# Substitutions in a nanobody against a DinB-like protein

The target, a DinB-like domain-containing protein from Chloroflexota, poses a mixed chemical problem. Its helices present carboxylates and histidines, while neighbouring loops and strands offer aromatic rings and backbone groups. A binder must find partners for the polar groups it takes out of water while also fitting against the rings.

Target sequence, possibly one domain of the protein: MSEDTREQLISKLETSQRQLTALLNSVADNQDWQPSPDAWSFRYQAAHLATVEKEAYWDRVTRIAAGENPHFEPYFNTGRDFSQHELGNSLREWAVTRRKIIDFVRSLPQEKITLTGTHDTFGTITVLDVLQGMLDHDREHLGELTQLVADCRTEVQHS

Starting nanobody: QVQLQESGGGLVQSGGSLRLSCAASRNISIFSYMGWYRQAPGNQRELVASIIKTGRTMYVDSVKGRFTISRDIAENTVYLQMNSLNPEDTAVYYCKGYNTTSPYYSEYWGKGTQVTVSS

Predicted complex (target, then binder):
């Protein structure tokens, strides 16, 4: 279980989103750069952030808060084609959904905060556990993107 | 393809300890998630413990305080230290991992290792 309060988690999520947004914006002119054929481009990274927020996280917080006692499987973008998703648009869509989730969770009465669902990876989870999972996910991508941006800059400098 | 191989199972008396290992054929840093599951005869496979790439761990209530998940990235191995074992911990224990950084990957499971706790 997260030890952070609702407001502490929200503040951390706002910070992680700003950090990721700044990194991805810094490489928008190279959004199709890939370190290898098996790796995501920055376009794909941004589209993934926007889609997981909309398709997984929003669904999770709303259904737990509705008392559905839902069960969740891990989210994957397997087979998705994001070639038509522009990086800047993806970041704007991500920001809209993140704000919607934050506003929703901030407004929940305390009795809904204790409601649960289950997840294959995390066991029994509350809405706050979903927020912690979002933060863990943001931080994973932030670590990877920090290295990828550095690698991209090195390659572009040698071209 | 990634292969996961569990070891360290066996027969142990109630109150005893075992340490399970899950060796990966590739660098485990590619996994966003690794975890241990168990399946007793006639039951569904259930989560026991998990660890994510950032190092945060999760345990089901029945094992909290008794089991510890850890990893050694240099050895490409995830561990489950099981203390204060009781007969209800008897099961086949499976290692699981998945990768979220490639559009083509999904879940990987090991073949399992038997843990039997006698009274």
């Amino acid at each position: 279980m997260s030890e952070d309060t609702r407001e502490q988690l929200i503040s951390k999520l706002e910070t992680s989103q700003r950090q990721l947004t700044a990194l991805l914006n810094s490489v928008a002119d190279n959004q199709d750069w890939q370190p290898s054929p098996d790796a995501w481009s920055f376009r794909y990274q941004a589209a993934h952030l926007a889609t997981v927020e909309k398709e997984a996280y929003w669904d999770r917080v709303t259904r737990i808060a509705a008392g559905e006692n839902p069960h969740f499987e891990p989210y994957f973008n397997t087979g998705r084609d994001f070639s038509q998703h522009e990086l800047g648009n993806s970041l704007r869509e991500w920001a809209v959904t993140r704000r919607k989730i934050i506003d929703f969770v901030r407004s929940l009465p305390q009795e809904k905060i204790t409601l649960t669902g289950t997840h294959d990876t995390f066991g029994t989870i509350t809405v706050l556990d979903v927020l912690q999972g979002m933060l863990d996910h943001d931080r994973e991508h932030l670590g990877e993107l920090t290295q990828l941006v550095a690698d991209c800059r090195t390659e572009v400098q040698h071209s | 393809q990634v292969q996961l191989q569990e070891s360290g199972g066996g027969l142990v008396q109630s109150g005893g300890s075992l340490r399970l290992s899950c060796a990966a054929s590739r660098n485990i840093s590619i996994f966003s998630y690794m975890g241990w599951y168990r399946q007793a005869p006639g039951n569904q496979r259930e989560l026991v413990a998990s660890i994510i790439k950032t190092g945060r761990t999760m345990y089901v209530d029945s094992v909290k305080g008794r089991f510890t998940i850890s990893r050694d990235i240099a050895e490409n191995t995830v561990y489950l230290q099981m203390n204060s074992l009781n007969p209800e911990d008897t099961a086949v224990y499976y290692c699981k991992g998945y990768n979220t950084t490639s559009p083509y990957y999904s879940e990987y499971w090991g073949k399992g290792t038997q843990v039997t706790v006698s009274s």

Numbering is sequential along each chain, with no antibody scheme applied. Every structure and binding effect here is inferred by computation, not observed in experiment. Each design is compared with the baseline, the best design up to that point.

## T101D and S102A

In the binder's CDR3, T101 grazes target W40, E140 and E144, and S102 grazes target D38 and W40. Computed binding goes down with the two substitutions, and no reliable pose emerges. An aspartate near glutamates may be repelled, but its effect cannot be separated from the loss of the serine hydroxyl.

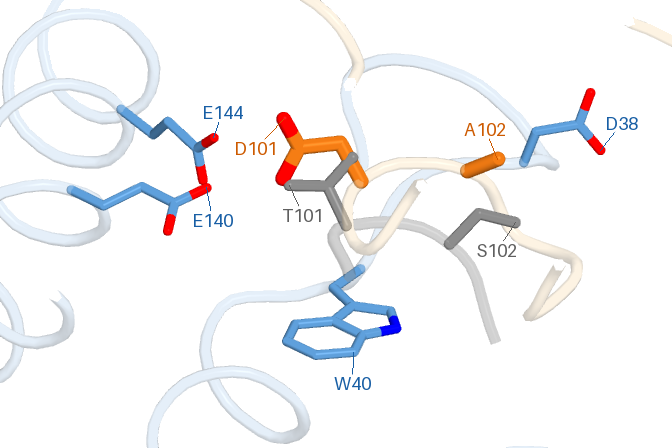
T101D and S102A laid onto the baseline pose near target D38, W40, E140 and E144, with old side chains gray, new ones orange and target residues blue. The close-ups each come from a single predicted structure, whose polar contacts are dashed; the text follows the consensus of the predictions, so the two can differ.

## K53Y

Binder K53, in CDR2, lies against target E140 and forms salt bridges with E140 and E144. The tyrosine design is predicted to bind worse, and its placement is uncertain. In this background, the ring may not make up for the lost charge pairing.

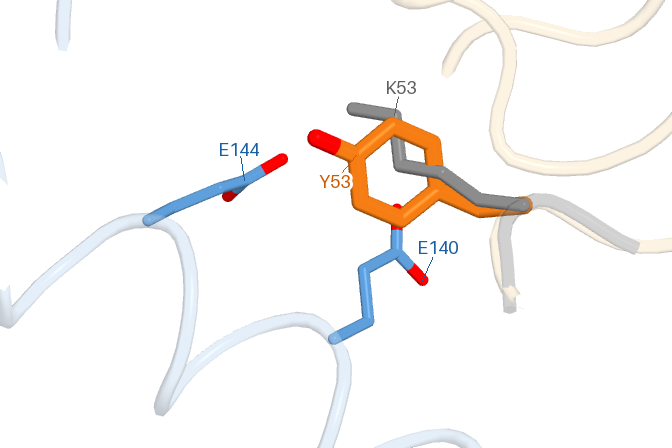
K53Y laid onto the baseline pose beside target E140 and E144.

## N99R

N99, in the binder's CDR3, only brushes target F76. Arginine brings a predicted loss. The complex is too poorly defined to assign new contacts, so the cause stays open.

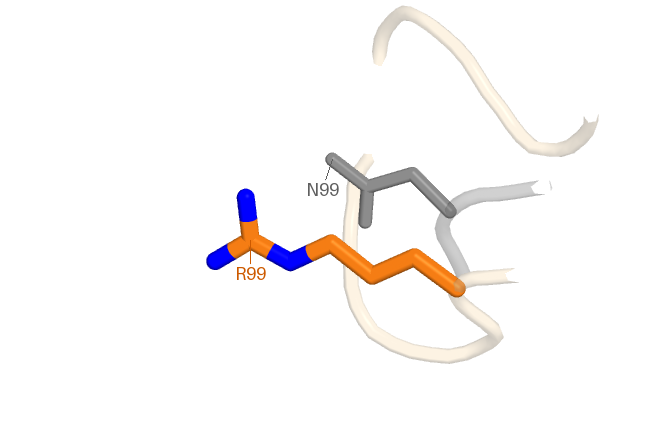
N99R, with no target residue close enough to be drawn.

## P103A

The binder's CDR3 proline rests on target W40. With alanine, computed binding falls and the pose becomes doubtful. Proline both stiffens a loop and fits well against aromatic rings, and either role could matter here.

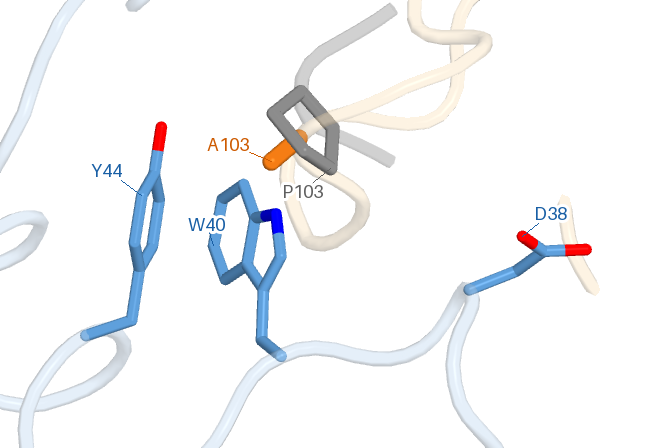
P103A with target D38, W40 and Y44.

## Y33F and T54S

Binder Y33 (CDR1) sits against target T121, while binder T54 (CDR2) skims target E140. Removing a hydroxyl from the first and a methyl from the second gives a predicted loss. With no dependable pose, neither substitution can be singled out.

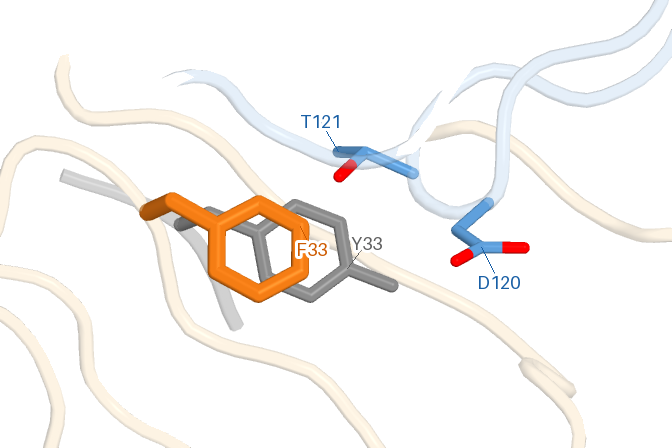
Y33F beside target D120 and T121.

## S32A

S32, in the binder's CDR1, hydrogen-bonds to target E140. The alanine design is predicted to bind worse and does not settle into a clear pose. Losing a donor beside a carboxylate is a plausible cause.

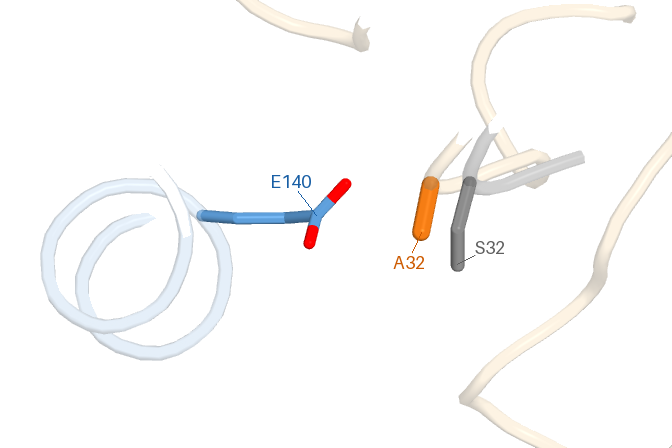
S32A next to target E140.

## Y98R

Binder Y98, in CDR3, lies across target P74 and F76 and hydrogen-bonds to target T121. Computed binding goes down with arginine, and the docking is unresolved. A flexible, charged chain probably suits this nonpolar patch less well than a ring. The starting nanobody remains the baseline.

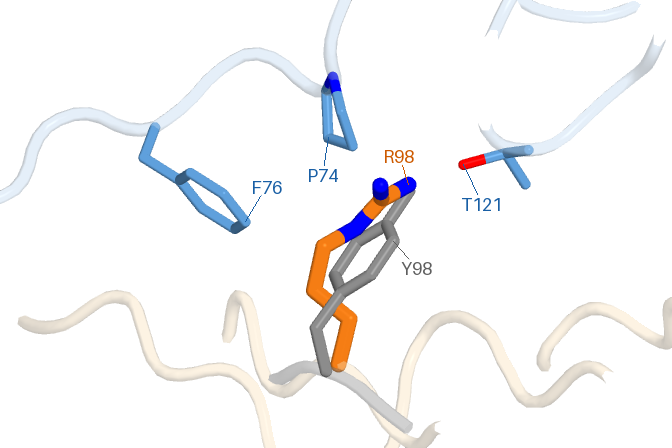
Y98R laid onto the baseline pose among target P74, F76 and T121.

## S106G

Binder S106, in CDR3, makes only glancing contact with target F76. Glycine gives a large predicted gain and enters the baseline.

The new residue is just as marginal to F76, but contacts shift elsewhere. Binder S32 now presses against target E140, and binder Y33 and Y37 hydrogen-bond to the target T121 backbone. Binder Y37 and S50 lose their backbone bonds to target D120 and T121, respectively, and binder I52 leaves target D136. These exchanges do not clearly explain the gain; glycine may let CDR3 adopt a more suitable shape.

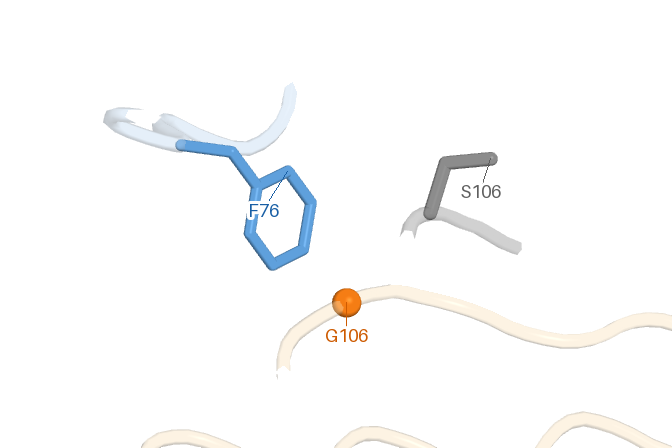
S106G near target F76.

## K53Y and M58F

In the new baseline's CDR2, K53 rests on target E140 and forms a salt bridge with it, while M58 scarcely reaches target M1 and F122. The double substitution is predicted to bind better, and both changes are carried forward.

Binder Y53 lies along target D136 and E140, with hydrogen bonding to the backbone there, and binder F58 settles against target F122. Binder Y37 and S50 recover their original backbone bonds, while the contacts gained with S106G recede. K53Y alone was a predicted loss in the starting nanobody, so its value may depend on G106, F58 or both. The gain belongs to the pair.

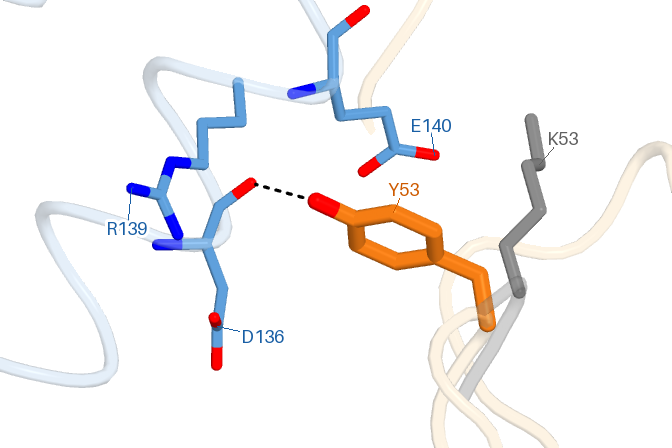
K53Y with target D136, R139 and E140.

## Y33H and F58W

Binder Y33 now both touches and hydrogen-bonds to target T121, and binder F58 meets target F122. Exchanging both rings sends computed binding sharply down.

H33 and W58 keep the packing, but the hydrogen bond from position 33 disappears, as does a salt bridge between binder K96 and target D120. Histidine may be too short or tryptophan too bulky; this design cannot distinguish them.

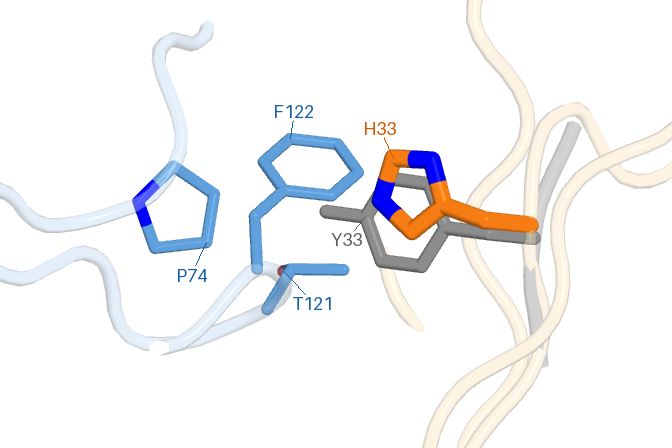
Y33H near target P74, T121 and F122.

## Y53A

Binder Y53 covers target D136 and E140 and bonds to the backbone there. Trimming it to alanine yields a predicted loss. A53 retains only faint contact with E140, suggesting that in this background the tyrosine contributes through its reach along the helix.

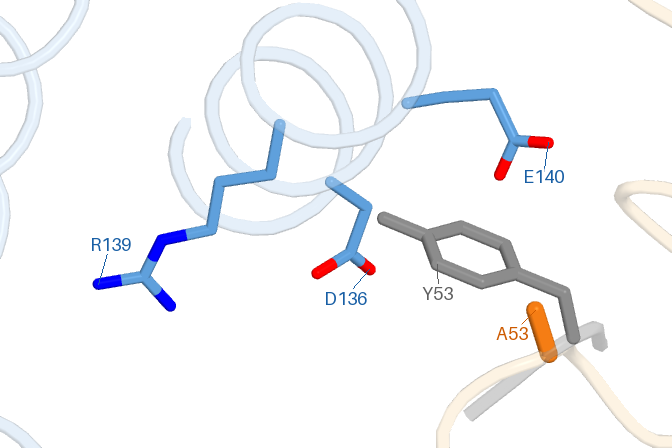
Y53A beside target D136, R139 and E140.

## N99R, with Y53, F58 and G106 present

Binder N99 has no persistent target contact in this baseline. Computed binding goes up with arginine, which is kept.

R99 forms a salt bridge with target E144, although binder P103 loses contact with target D38. The same substitution was a predicted loss in the starting nanobody. The intervening changes may position CDR3 so that the arginine can reach the carboxylate.

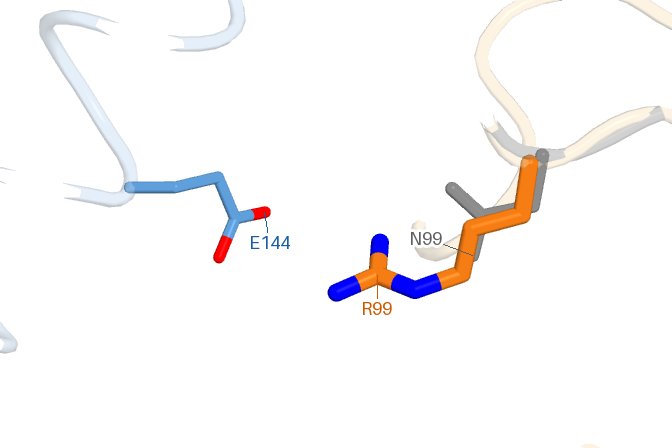
N99R with target E144.

## F58N

Binder F58 leans on target F122. The asparagine design is predicted to bind much worse.

N58 still touches F122 and adds a hydrogen bond to its backbone. Binder Y98 and T100 trade contacts, losing their bonds to target Y75 and H137, respectively, and binder Y33 loses its bond to target T121. A small amide probably cannot replace the broad nonpolar face of phenylalanine, even with a new hydrogen bond.

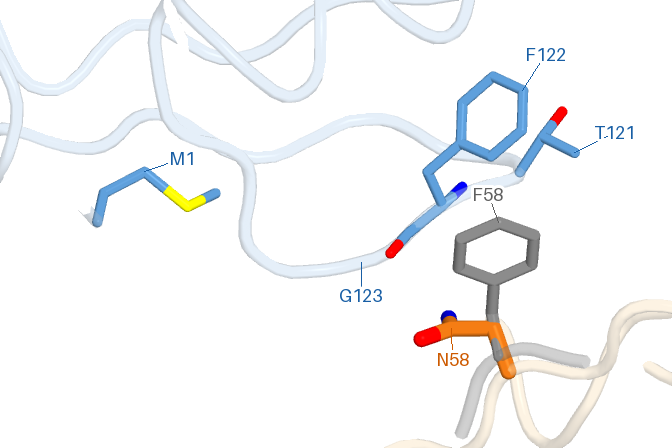
F58N among target M1, T121, F122 and G123.

## Y105S

Binder Y105, in CDR3, nestles against target W40 and N77 and hydrogen-bonds to the N77 backbone. Serine produces a large predicted loss.

S105 bonds to target T78 instead. Binder T101 gains contacts with target H141 and E144, and binder P103 with target D38, but binder R99 loses its salt bridge and binder T100 leaves target H137. The tyrosine ring probably braces the whole loop.

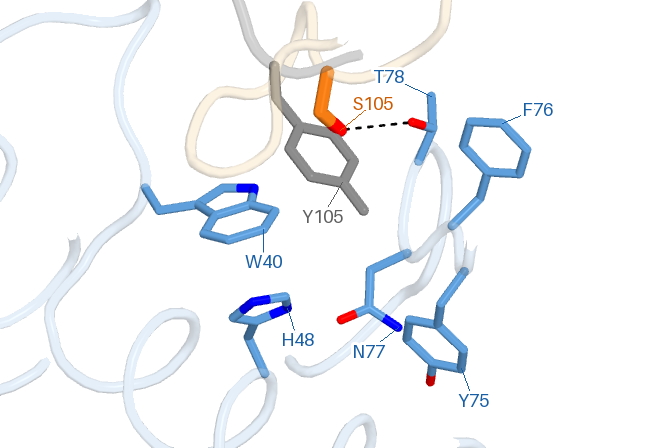
Y105S with target W40, H48, Y75, F76, N77 and T78.

## R99H

Binder R99 pairs with target E144. With histidine, computed binding drops steeply.

H99 makes no lasting target contact. New contacts from binder I52 to target F122, and from binder T101 to target H141 and E144, evidently do not compensate. Shorter and usually neutral, histidine probably lacks the reach and charge that arginine supplies in this background.

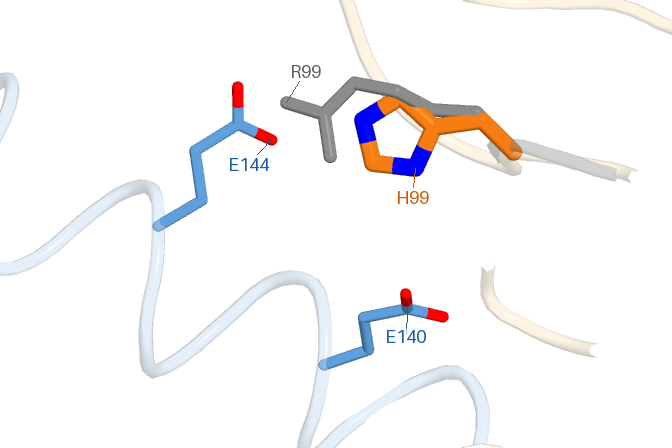
R99H near target E140 and E144.

## What this target wants from a binder

The best design carries K53Y, M58F, N99R and S106G. It is predicted to bind far better than the start, with a confidently modelled interface.

Its sequence: QVQLQESGGGLVQSGGSLRLSCAASRNISIFSYMGWYRQAPGNQRELVASIIYTGRTFYVDSVKGRFTISRDIAENTVYLQMNSLNPEDTAVYYCKGYRTTSPYYGEYWGKGTQVTVSS

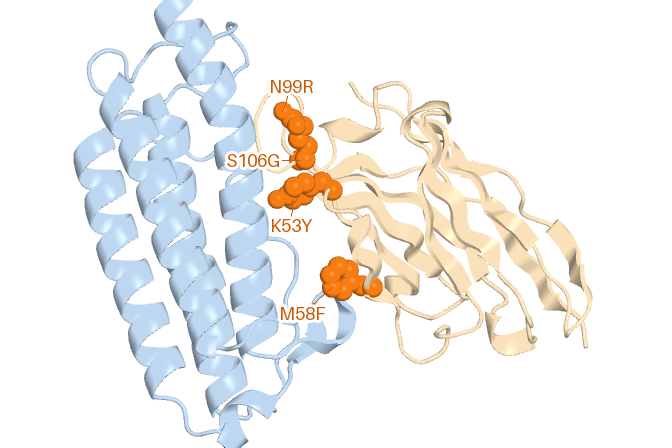
The whole complex, with the target pale blue, the binder pale orange and side chains that differ from the start as orange spheres.

The predictions favor aromatic side chains at several binder positions: Y53 along target D136 and E140, F58 against target F122, Y98 against target F76, and Y105 against target W40 and N77. They also favor proline at binder position 103 and glycine at 106, possibly for loop shape.

Polar partners complete the modelled interface. Binder S32 bonds to target E140, and binder R99 supplies a long, positive side chain for target E144. Binder Y33, Y37, S50 and K96 engage target D120 and T121, though none is tested alone. Y53 and R99 are favored only in the backgrounds that include G106 and F58.

The predictions argue against trading the interface rings for small side chains, even ones that add hydrogen bonds, and against removing the hydroxyl at binder position 32 or replacing R99 with histidine. An acidic residue at binder position 101, a change to Y33 and tryptophan at 58 also merit caution, although each appears only within a paired predicted loss.